Student: The target is a putative bacterial 4-hydroxybenzoyl-CoA thioesterase, and the binder is a 71-residue minibinder.

Target: MPDAAPPTLADFPFASTITTRWKDNDVYGHVNNVEYYSYFDSAINSFLIREGGLEIATGDAIGVCAQSQCRFLASVSFPGDVRCGVRVGRLGTSSVTYELGLFDDAATLVAEGTFTHVFVDRETRRPVPIPAGLREALGRLVG

Starting binder: SSPEHYRLLRLLDRAFFKLQSEGVRRLVILDKNGRVVAVAELSDDGRTLRIYVYDLDFAREDYELYIEVVR

The two are predicted to dock like this:
Amino acid sequence: MPDAAPPTLADFPFASTITTRWKDNDVYGHVNNVEYYSYFDSAINSFLIREGGLEIATGDAIGVCAQSQCRFLASVSFPGDVRCGVRVGRLGTSSVTYELGLFDDAATLVAEGTFTHVFVDRETRRPVPIPAGLREALGRLVG
Amino acid sequence: SSPEHYRLLRLLDRAFFKLQSEGVRRLVILDKNGRVVAVAELSDDGRTLRIYVYDLDFAREDYELYIEVVR
């Protein structure tokens, strides 16, 4: 699979804009690599809450991270915005794997990642089916 | 987002410091009883960080979590 073009923001059905913060930079002037994961988390949960109807405080099912990975391609720095594109690579009964692209304010791809939620009962932490409303919303991101 | 993911990100901030400052490629995150709750691995080229979570309950209580270096 040589020469596959890198993704662009348009390849993602949903995108979230995240304004970087002073605290995101390390002492060397770049966003600490671990913050890229928080951007993934923010974009995913922004979608689930705003588009999927997730009720964090009252819902019986919660999404917990079972796996994530990030390939770091370029640095980004405060100040400025990053855009985090989200699509669903696999939608299972109780789990969903998102594919993510992080872009700087010049639309350069700075990171690629995956992130897997397993939906669990809030109390027992045993896997449960993805709630129907969330499943419908996530289905719109498959591709 | 879950409290478990937030706790993991905080531990990863600590783990990145250890990985960068000591040249370490793998860290094991343990609970107070020494049980493995998560692993962070840095790829050979240093560009991919992978995180696997083995205990989805670790943040349900305010557990003390520990990081051990694995060579």

Where do they meet?

Tutor: The binder's third strand pairs with the target strand around A66, S68 and C70. Its first helix lies against target V34, Y37 and C65, and a loop reaches target V64 and R125. All structures and binding effects here are computed, with a model's assessment of the interface standing in for measurement.

Student: What do H5S and A59Y do to the binder?

Tutor: Helix residue H5 rests on target C65 and F115, while loop residue A59 has no steady partner. The pair is predicted to strengthen binding, and this mutant becomes the parent. S5 hydrogen-bonds to target D41, Y59 covers target V64 and bonds to C65's backbone, and binder L8 now reaches C65. Either edit could contribute.

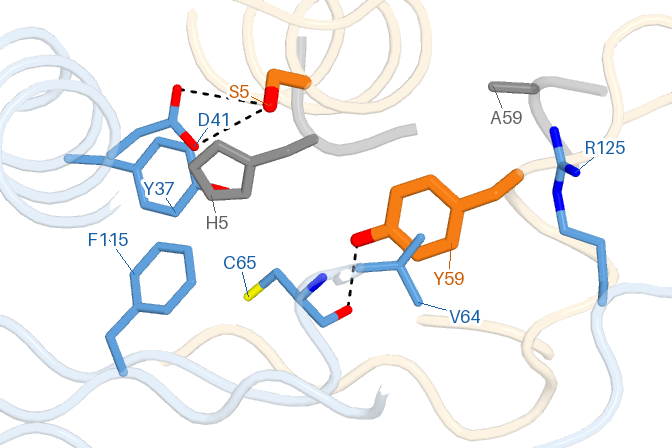
H5S and A59Y near target D41, V64 and C65, with old side chains gray, new ones orange and target residues blue. These views use one predicted model apiece and draw its polar contacts as dashes; the text counts only contacts that most of the models share.

Student: What about I51L, V53L and Y59W?

Tutor: Strand residues I51 and V53 pair with target S68 and A66, and Y59 holds V64 and C65. Predicted affinity falls. The strand pairing survives, but tryptophan loses the bond to C65's backbone, suggesting that tyrosine's hydroxyl matters.

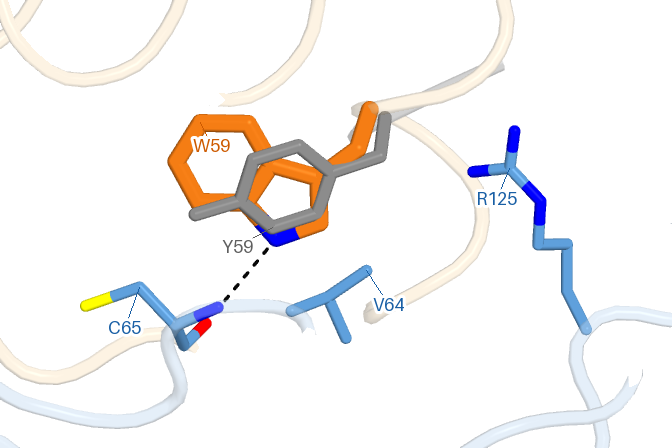
Y59W beside target V64, C65 and R125.

Student: And F16L with R60Y?

Tutor: F16, in the helix, touches target N33, and loop residue R60 grazes R125. The edits are predicted to be tolerated, without a gain, so the parent stays. L16 adds target V34 and Y60 meets I62, V120 and R125, but binder E4 loses its salt bridge to R125, perhaps offsetting them.

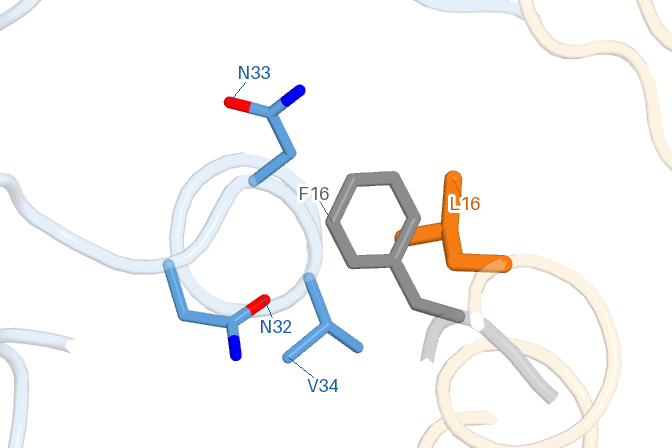
F16L near target N33 and V34.

Student: How do I51F and Y66S fare?

Tutor: I51 makes a backbone bond with target S68; binder Y66, on the fourth strand, has no lasting target contact. Predicted affinity rises, and both edits carry forward. Neither gains a contact itself, though binder L8 reaches target F115 and L49 regains Y37. The effect may be indirect.

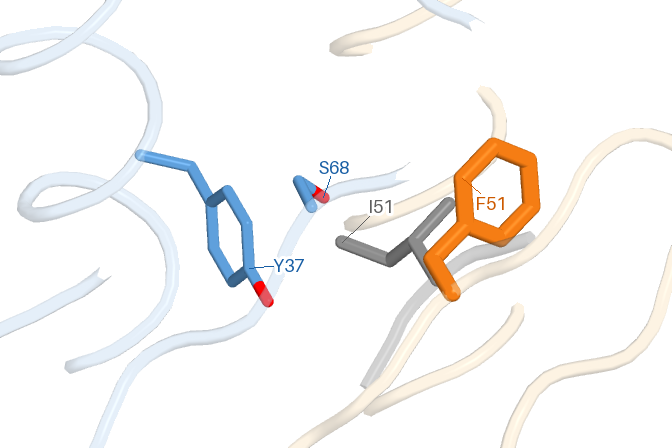
I51F beside target Y37 and S68.

Student: Suppose we combine F51L, L56E and Y59S.

Tutor: F51 pairs with target S68, loop residue L56 sits against V64 and V118, and Y59 covers V64 and C65. The result is a large predicted loss. E56 only skims the target, and S59 bonds to R125 instead. Leaving that nonpolar patch poorly covered is the likely cost.

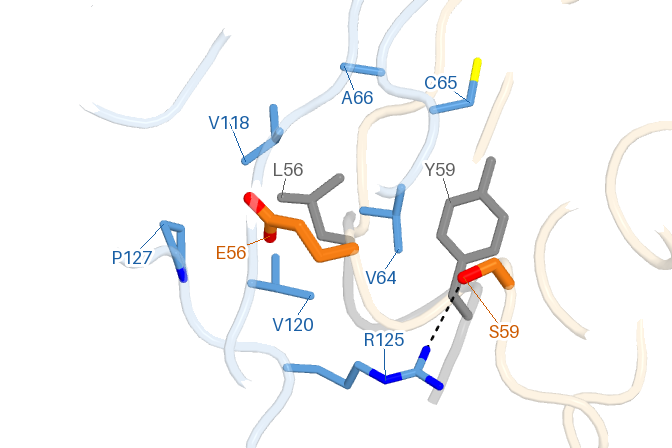
L56E and Y59S near target V64, C65, V118 and R125.

Student: What happens with L30K and D57N?

Tutor: L30, on the first strand, makes no steady target contact, and loop residue D57 brushes target T124 and R125. Predicted affinity is essentially unchanged, and the parent stands. Contacts stay the same too, so the charge on D57 seems dispensable.

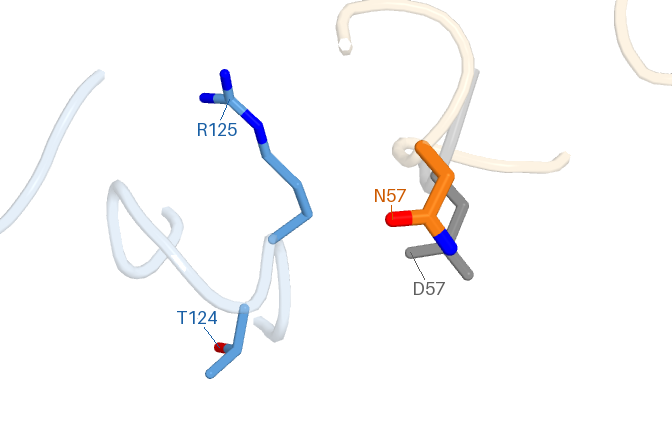
D57N beside target T124 and R125.

Student: Take E4L, L8G and F51I.

Tutor: In the helix, E4 lies along target I62 and V64 and forms a salt bridge with R125, while L8 touches C65 and F115. F51 pairs with S68. These edits are predicted to weaken binding sharply. I51 reaches target Y37, but both helix positions lose their partners. Glycine may also destabilize the helix.

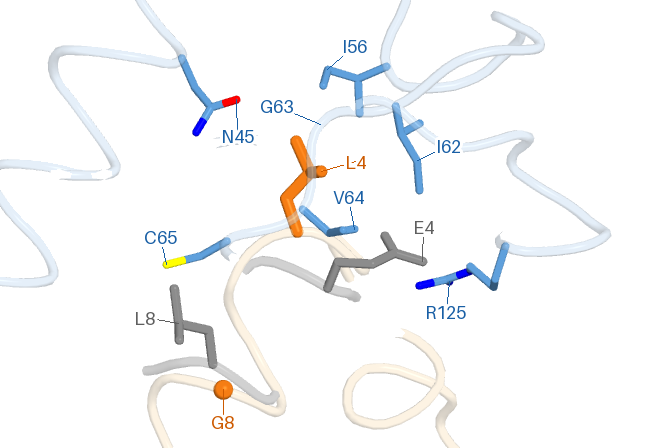
E4L and L8G near target I62, V64, C65 and R125.

Student: What of R7Y, L8V and L12V, all in that helix?

Tutor: R7 has no regular partner, L8 meets target C65 and F115, and L12 leans on Y37. Predicted affinity decreases steeply. No reliable bound arrangement emerges, so new contacts cannot be read. Valine's shorter reach and poorer fit in helices are possible causes.

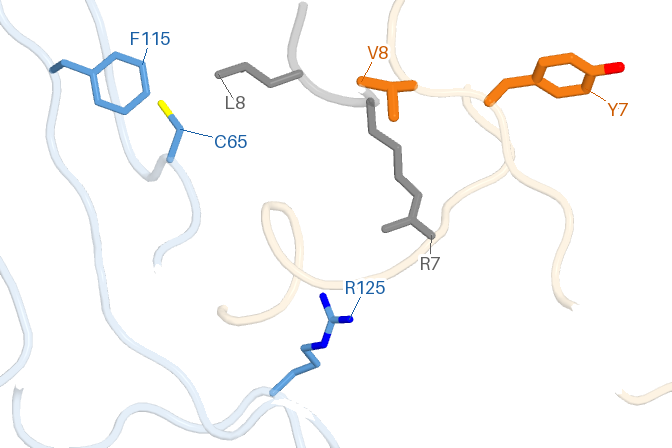
L8V and R7Y, laid onto the parent's pose, near target C65, F115 and R125.

Student: How about F51Y and Y52F?

Tutor: F51 pairs with target S68, and its strand neighbor Y52 rests against Q67. The swap is predicted to be damaging. Both interactions persist and Y51 adds target C65, while binder R60 loses a bond to T124's backbone. The contacts offer no clear explanation.

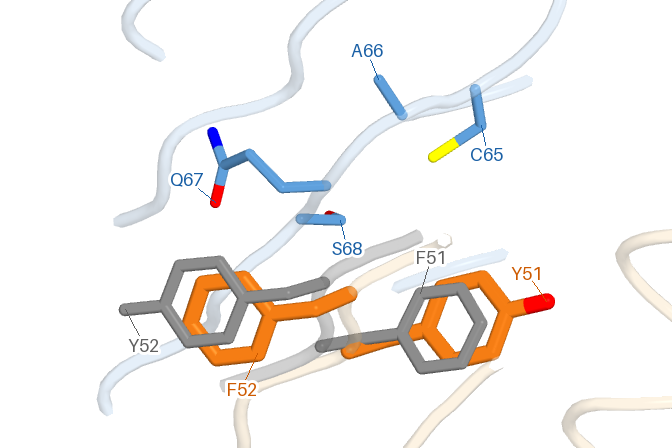
F51Y and Y52F along target C65, A66, Q67 and S68.

Student: And L12F with R50K?

Tutor: L12 contacts target Y37, and strand residue R50 both touches and hydrogen-bonds to Q69. Predicted affinity decreases. F12 adds target S68, but K50 lacks the hydrogen bond, and binder R60 slips from T124 and R125. Arginine's longer reach may suit Q69 better, though the edits are not separated.

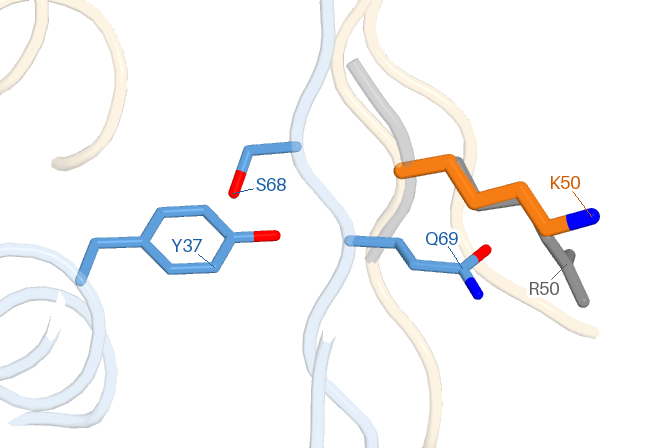
R50K near target Y37, S68 and Q69.

Student: What comes of F16A, R47Y and F51L?

Tutor: F16 touches target N33, while R47, just before the strand, and F51 bond through their backbones to F72 and S68. Predicted affinity holds about level, so the parent is kept. A16 hardly reaches the target, but both backbone bonds remain, as they need no particular side chain. This suggests F51L was not the main problem alongside L56E and Y59S.

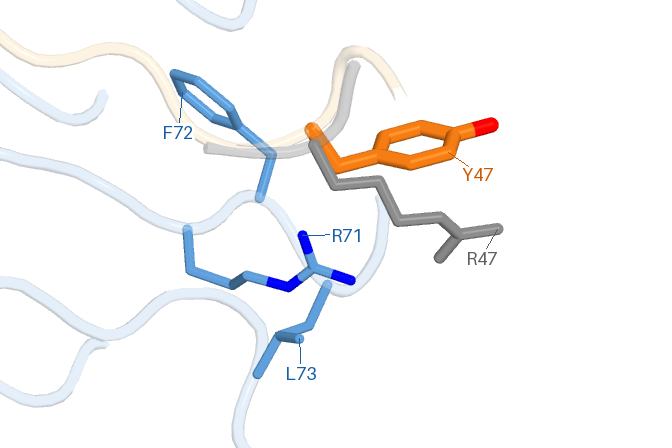
R47Y beside target R71, F72 and L73.

Student: Consider E4D, F16T and F51T.

Tutor: E4 contacts target I62, V64 and R125, F16 meets N33, and F51 pairs with S68. Together they give a predicted loss. T51 adds hydrogen bonding to S68, and D4 keeps the salt bridge but leaves I62 and V64; T16 makes only glancing contact. The new polar bonds apparently cannot make up for lost packing.

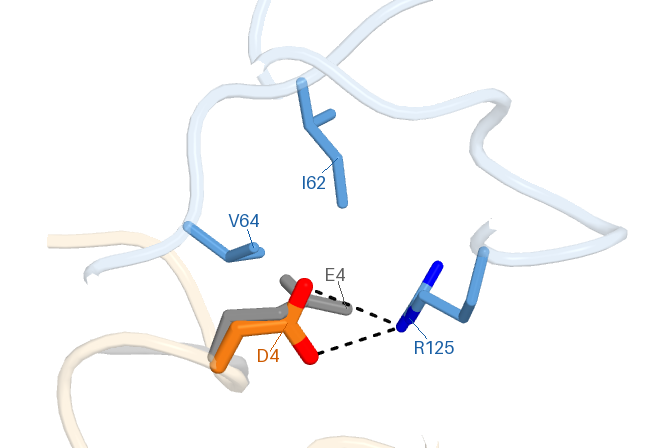
E4D near target I62, V64 and R125.

Student: What do S5A, D57Y and Y59V bring?

Tutor: S5 bonds to target D41, D57 skims T124 and R125, and Y59 holds V64 and C65. Predicted affinity falls a long way. Y57 settles against T124 and R125, but alanine has no hydroxyl for D41, and V59 loses steady contact. Those losses probably outweigh the addition.

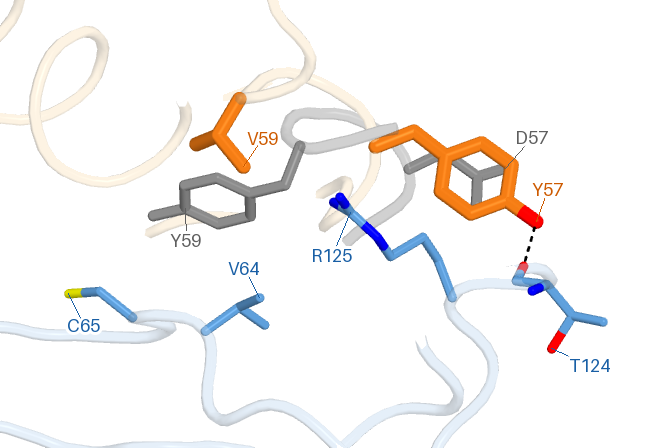
D57Y and Y59V near target V64, C65, T124 and R125.

Student: How about V28L, L49F and L56Y?

Tutor: Binder V28, on the first strand, has no stable partner. Strand residue L49 touches target Y37 and F72 and pairs with C70; L56 meets V64 and V118. The set is predicted to be advantageous and becomes the parent. F49 keeps the same partners, while Y56 extends to target A66 and V120. Fuller cover of that nonpolar patch is a plausible reason, though no edit is isolated.

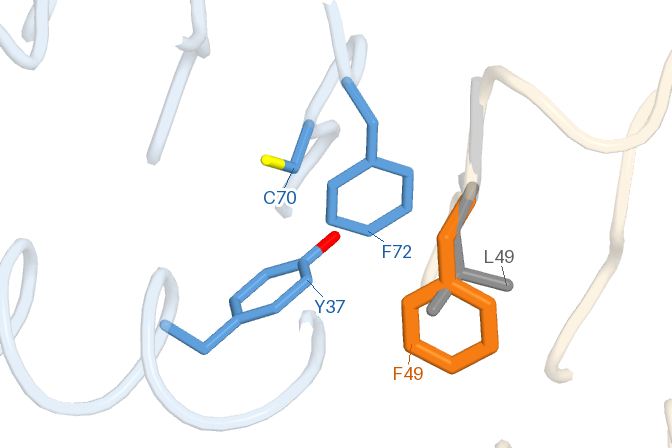
L49F beside target Y37, C70 and F72.

Student: And L8D, D13E and Y59R?

Tutor: L8 lies against target C65 and F115, helix residue D13 against V34, and Y59 against V64 and C65. They are predicted to weaken binding. D8 loses F115, E13 approaches target E35, and R59 abandons its patch and sits near target R125. Both like-charge repulsion and lost packing could contribute.

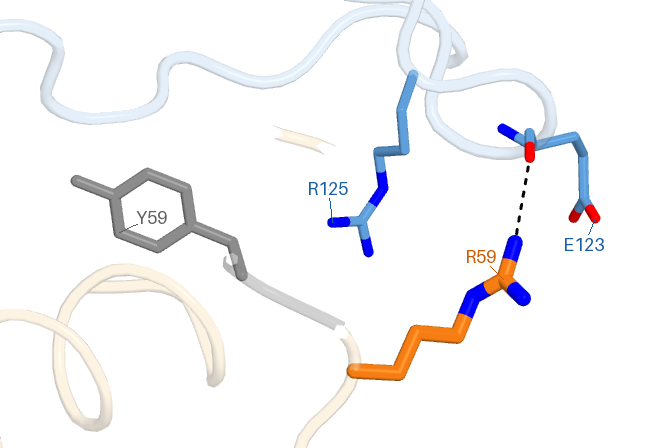
Y59R near target E123 and R125, with the old binder laid onto the new pose.

Student: What follows from R47K, Y52P and Y56P?

Tutor: R47 bonds to target F72's backbone, Y52 touches Q67, and Y56 spans V64, A66, V118 and V120. Here there is a predicted loss. K47 keeps its bond, but P52 makes only faint contact and P56 retains just V64. Proline probably covers too little, and may distort the strand.

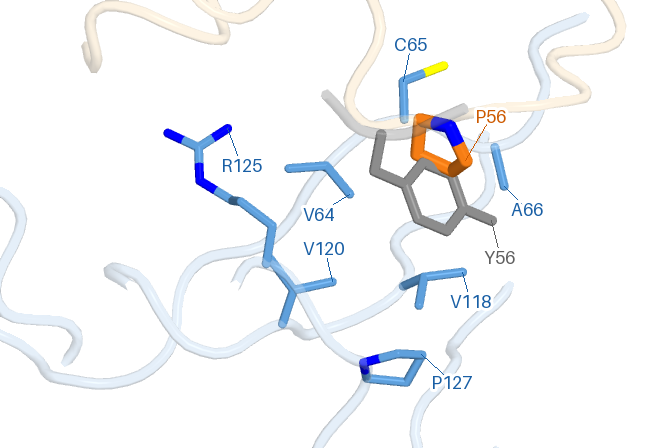
Y56P near target V64, A66, V118 and V120.

Student: Suppose we take L12W with Y56Q.

Tutor: L12 rests on target Y37, and Y56 covers the patch around V64 and V118. The pair is predicted to be very damaging. W12 spreads to target N33, V34 and F72, yet Q56 keeps only V64, and binder S5 loses its bond to D41. The bulky tryptophan may shift the helix while glutamine leaves the patch exposed.

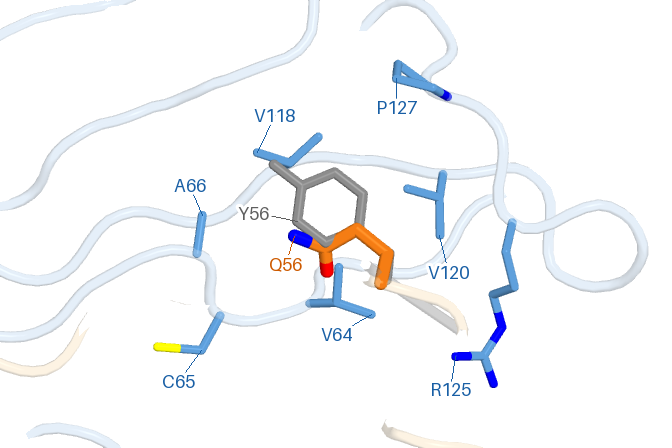
Y56Q near target V64, A66, V118 and V120.

Student: What about F17S, Q20E and L65I?

Tutor: Binder F17 and Q20, in the helix, and L65, in a loop, all lack steady target contacts. Predicted affinity increases, and the edits are kept. E20 just brushes target Y28, the others remain out of contact, and binder F49 loses its packing with F72. The contacts do not explain this gain.

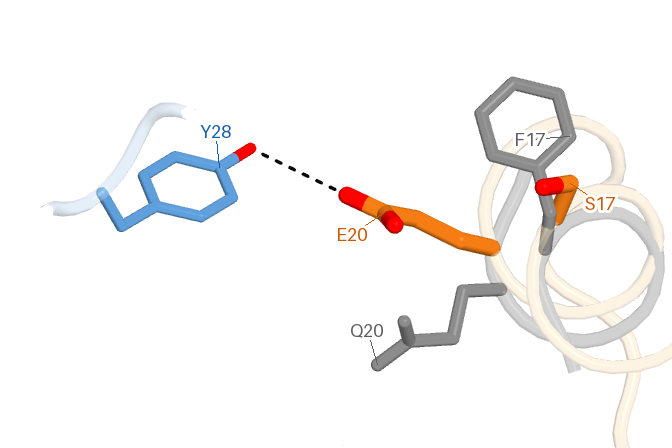
Q20E and F17S near target Y28.

Student: Which design is best overall?

Tutor: That last mutant, which carries H5S, F17S, Q20E, V28L, L49F, I51F, L56Y, A59Y, L65I and Y66S. Its modelled interface is confident, and it shows a large predicted gain over the start.

Final binder: SSPESYRLLRLLDRAFSKLESEGVRRLLILDKNGRVVAVAELSDDGRTFRFYVYDYDFYREDYEISIEVVR

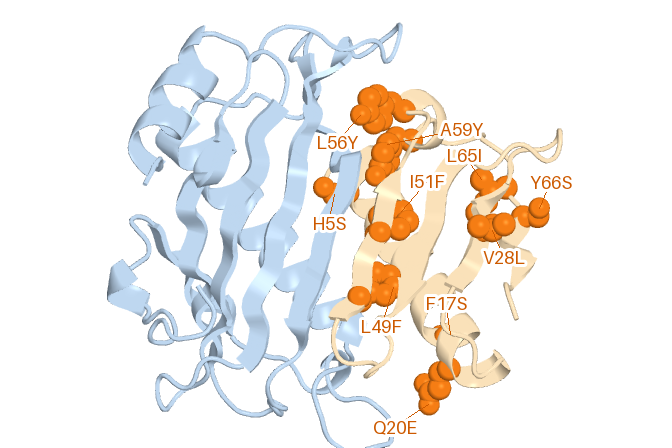
The final complex, with the target pale blue, the binder pale orange and side chains that differ from the start as orange spheres.

Student: So what does this target want from a binder?

Tutor: The predictions favor backbone pairing from binder positions 47, 49, 51 and 53 to target F72, C70, S68 and A66, with a nonpolar side chain at 51 and arginine at 50 for target Q69. In the loop, they favor tyrosine at 56, over target V64, V118 and V120, and at 59, where it also bonds to C65's backbone. In the helix, they favor glutamate at 4 for target R125, serine at 5 for D41, and leucines at 8 and 12 against C65, F115 and Y37. Binder positions 16, 47 and 57 look more forgiving.

They argue against small or charged replacements at 8, 56 and 59, bulky rings at 12, proline in the pairing strand, and like charges facing each other. Since the edits come in groups, these preferences remain inferences, firmest where they recur across mutants.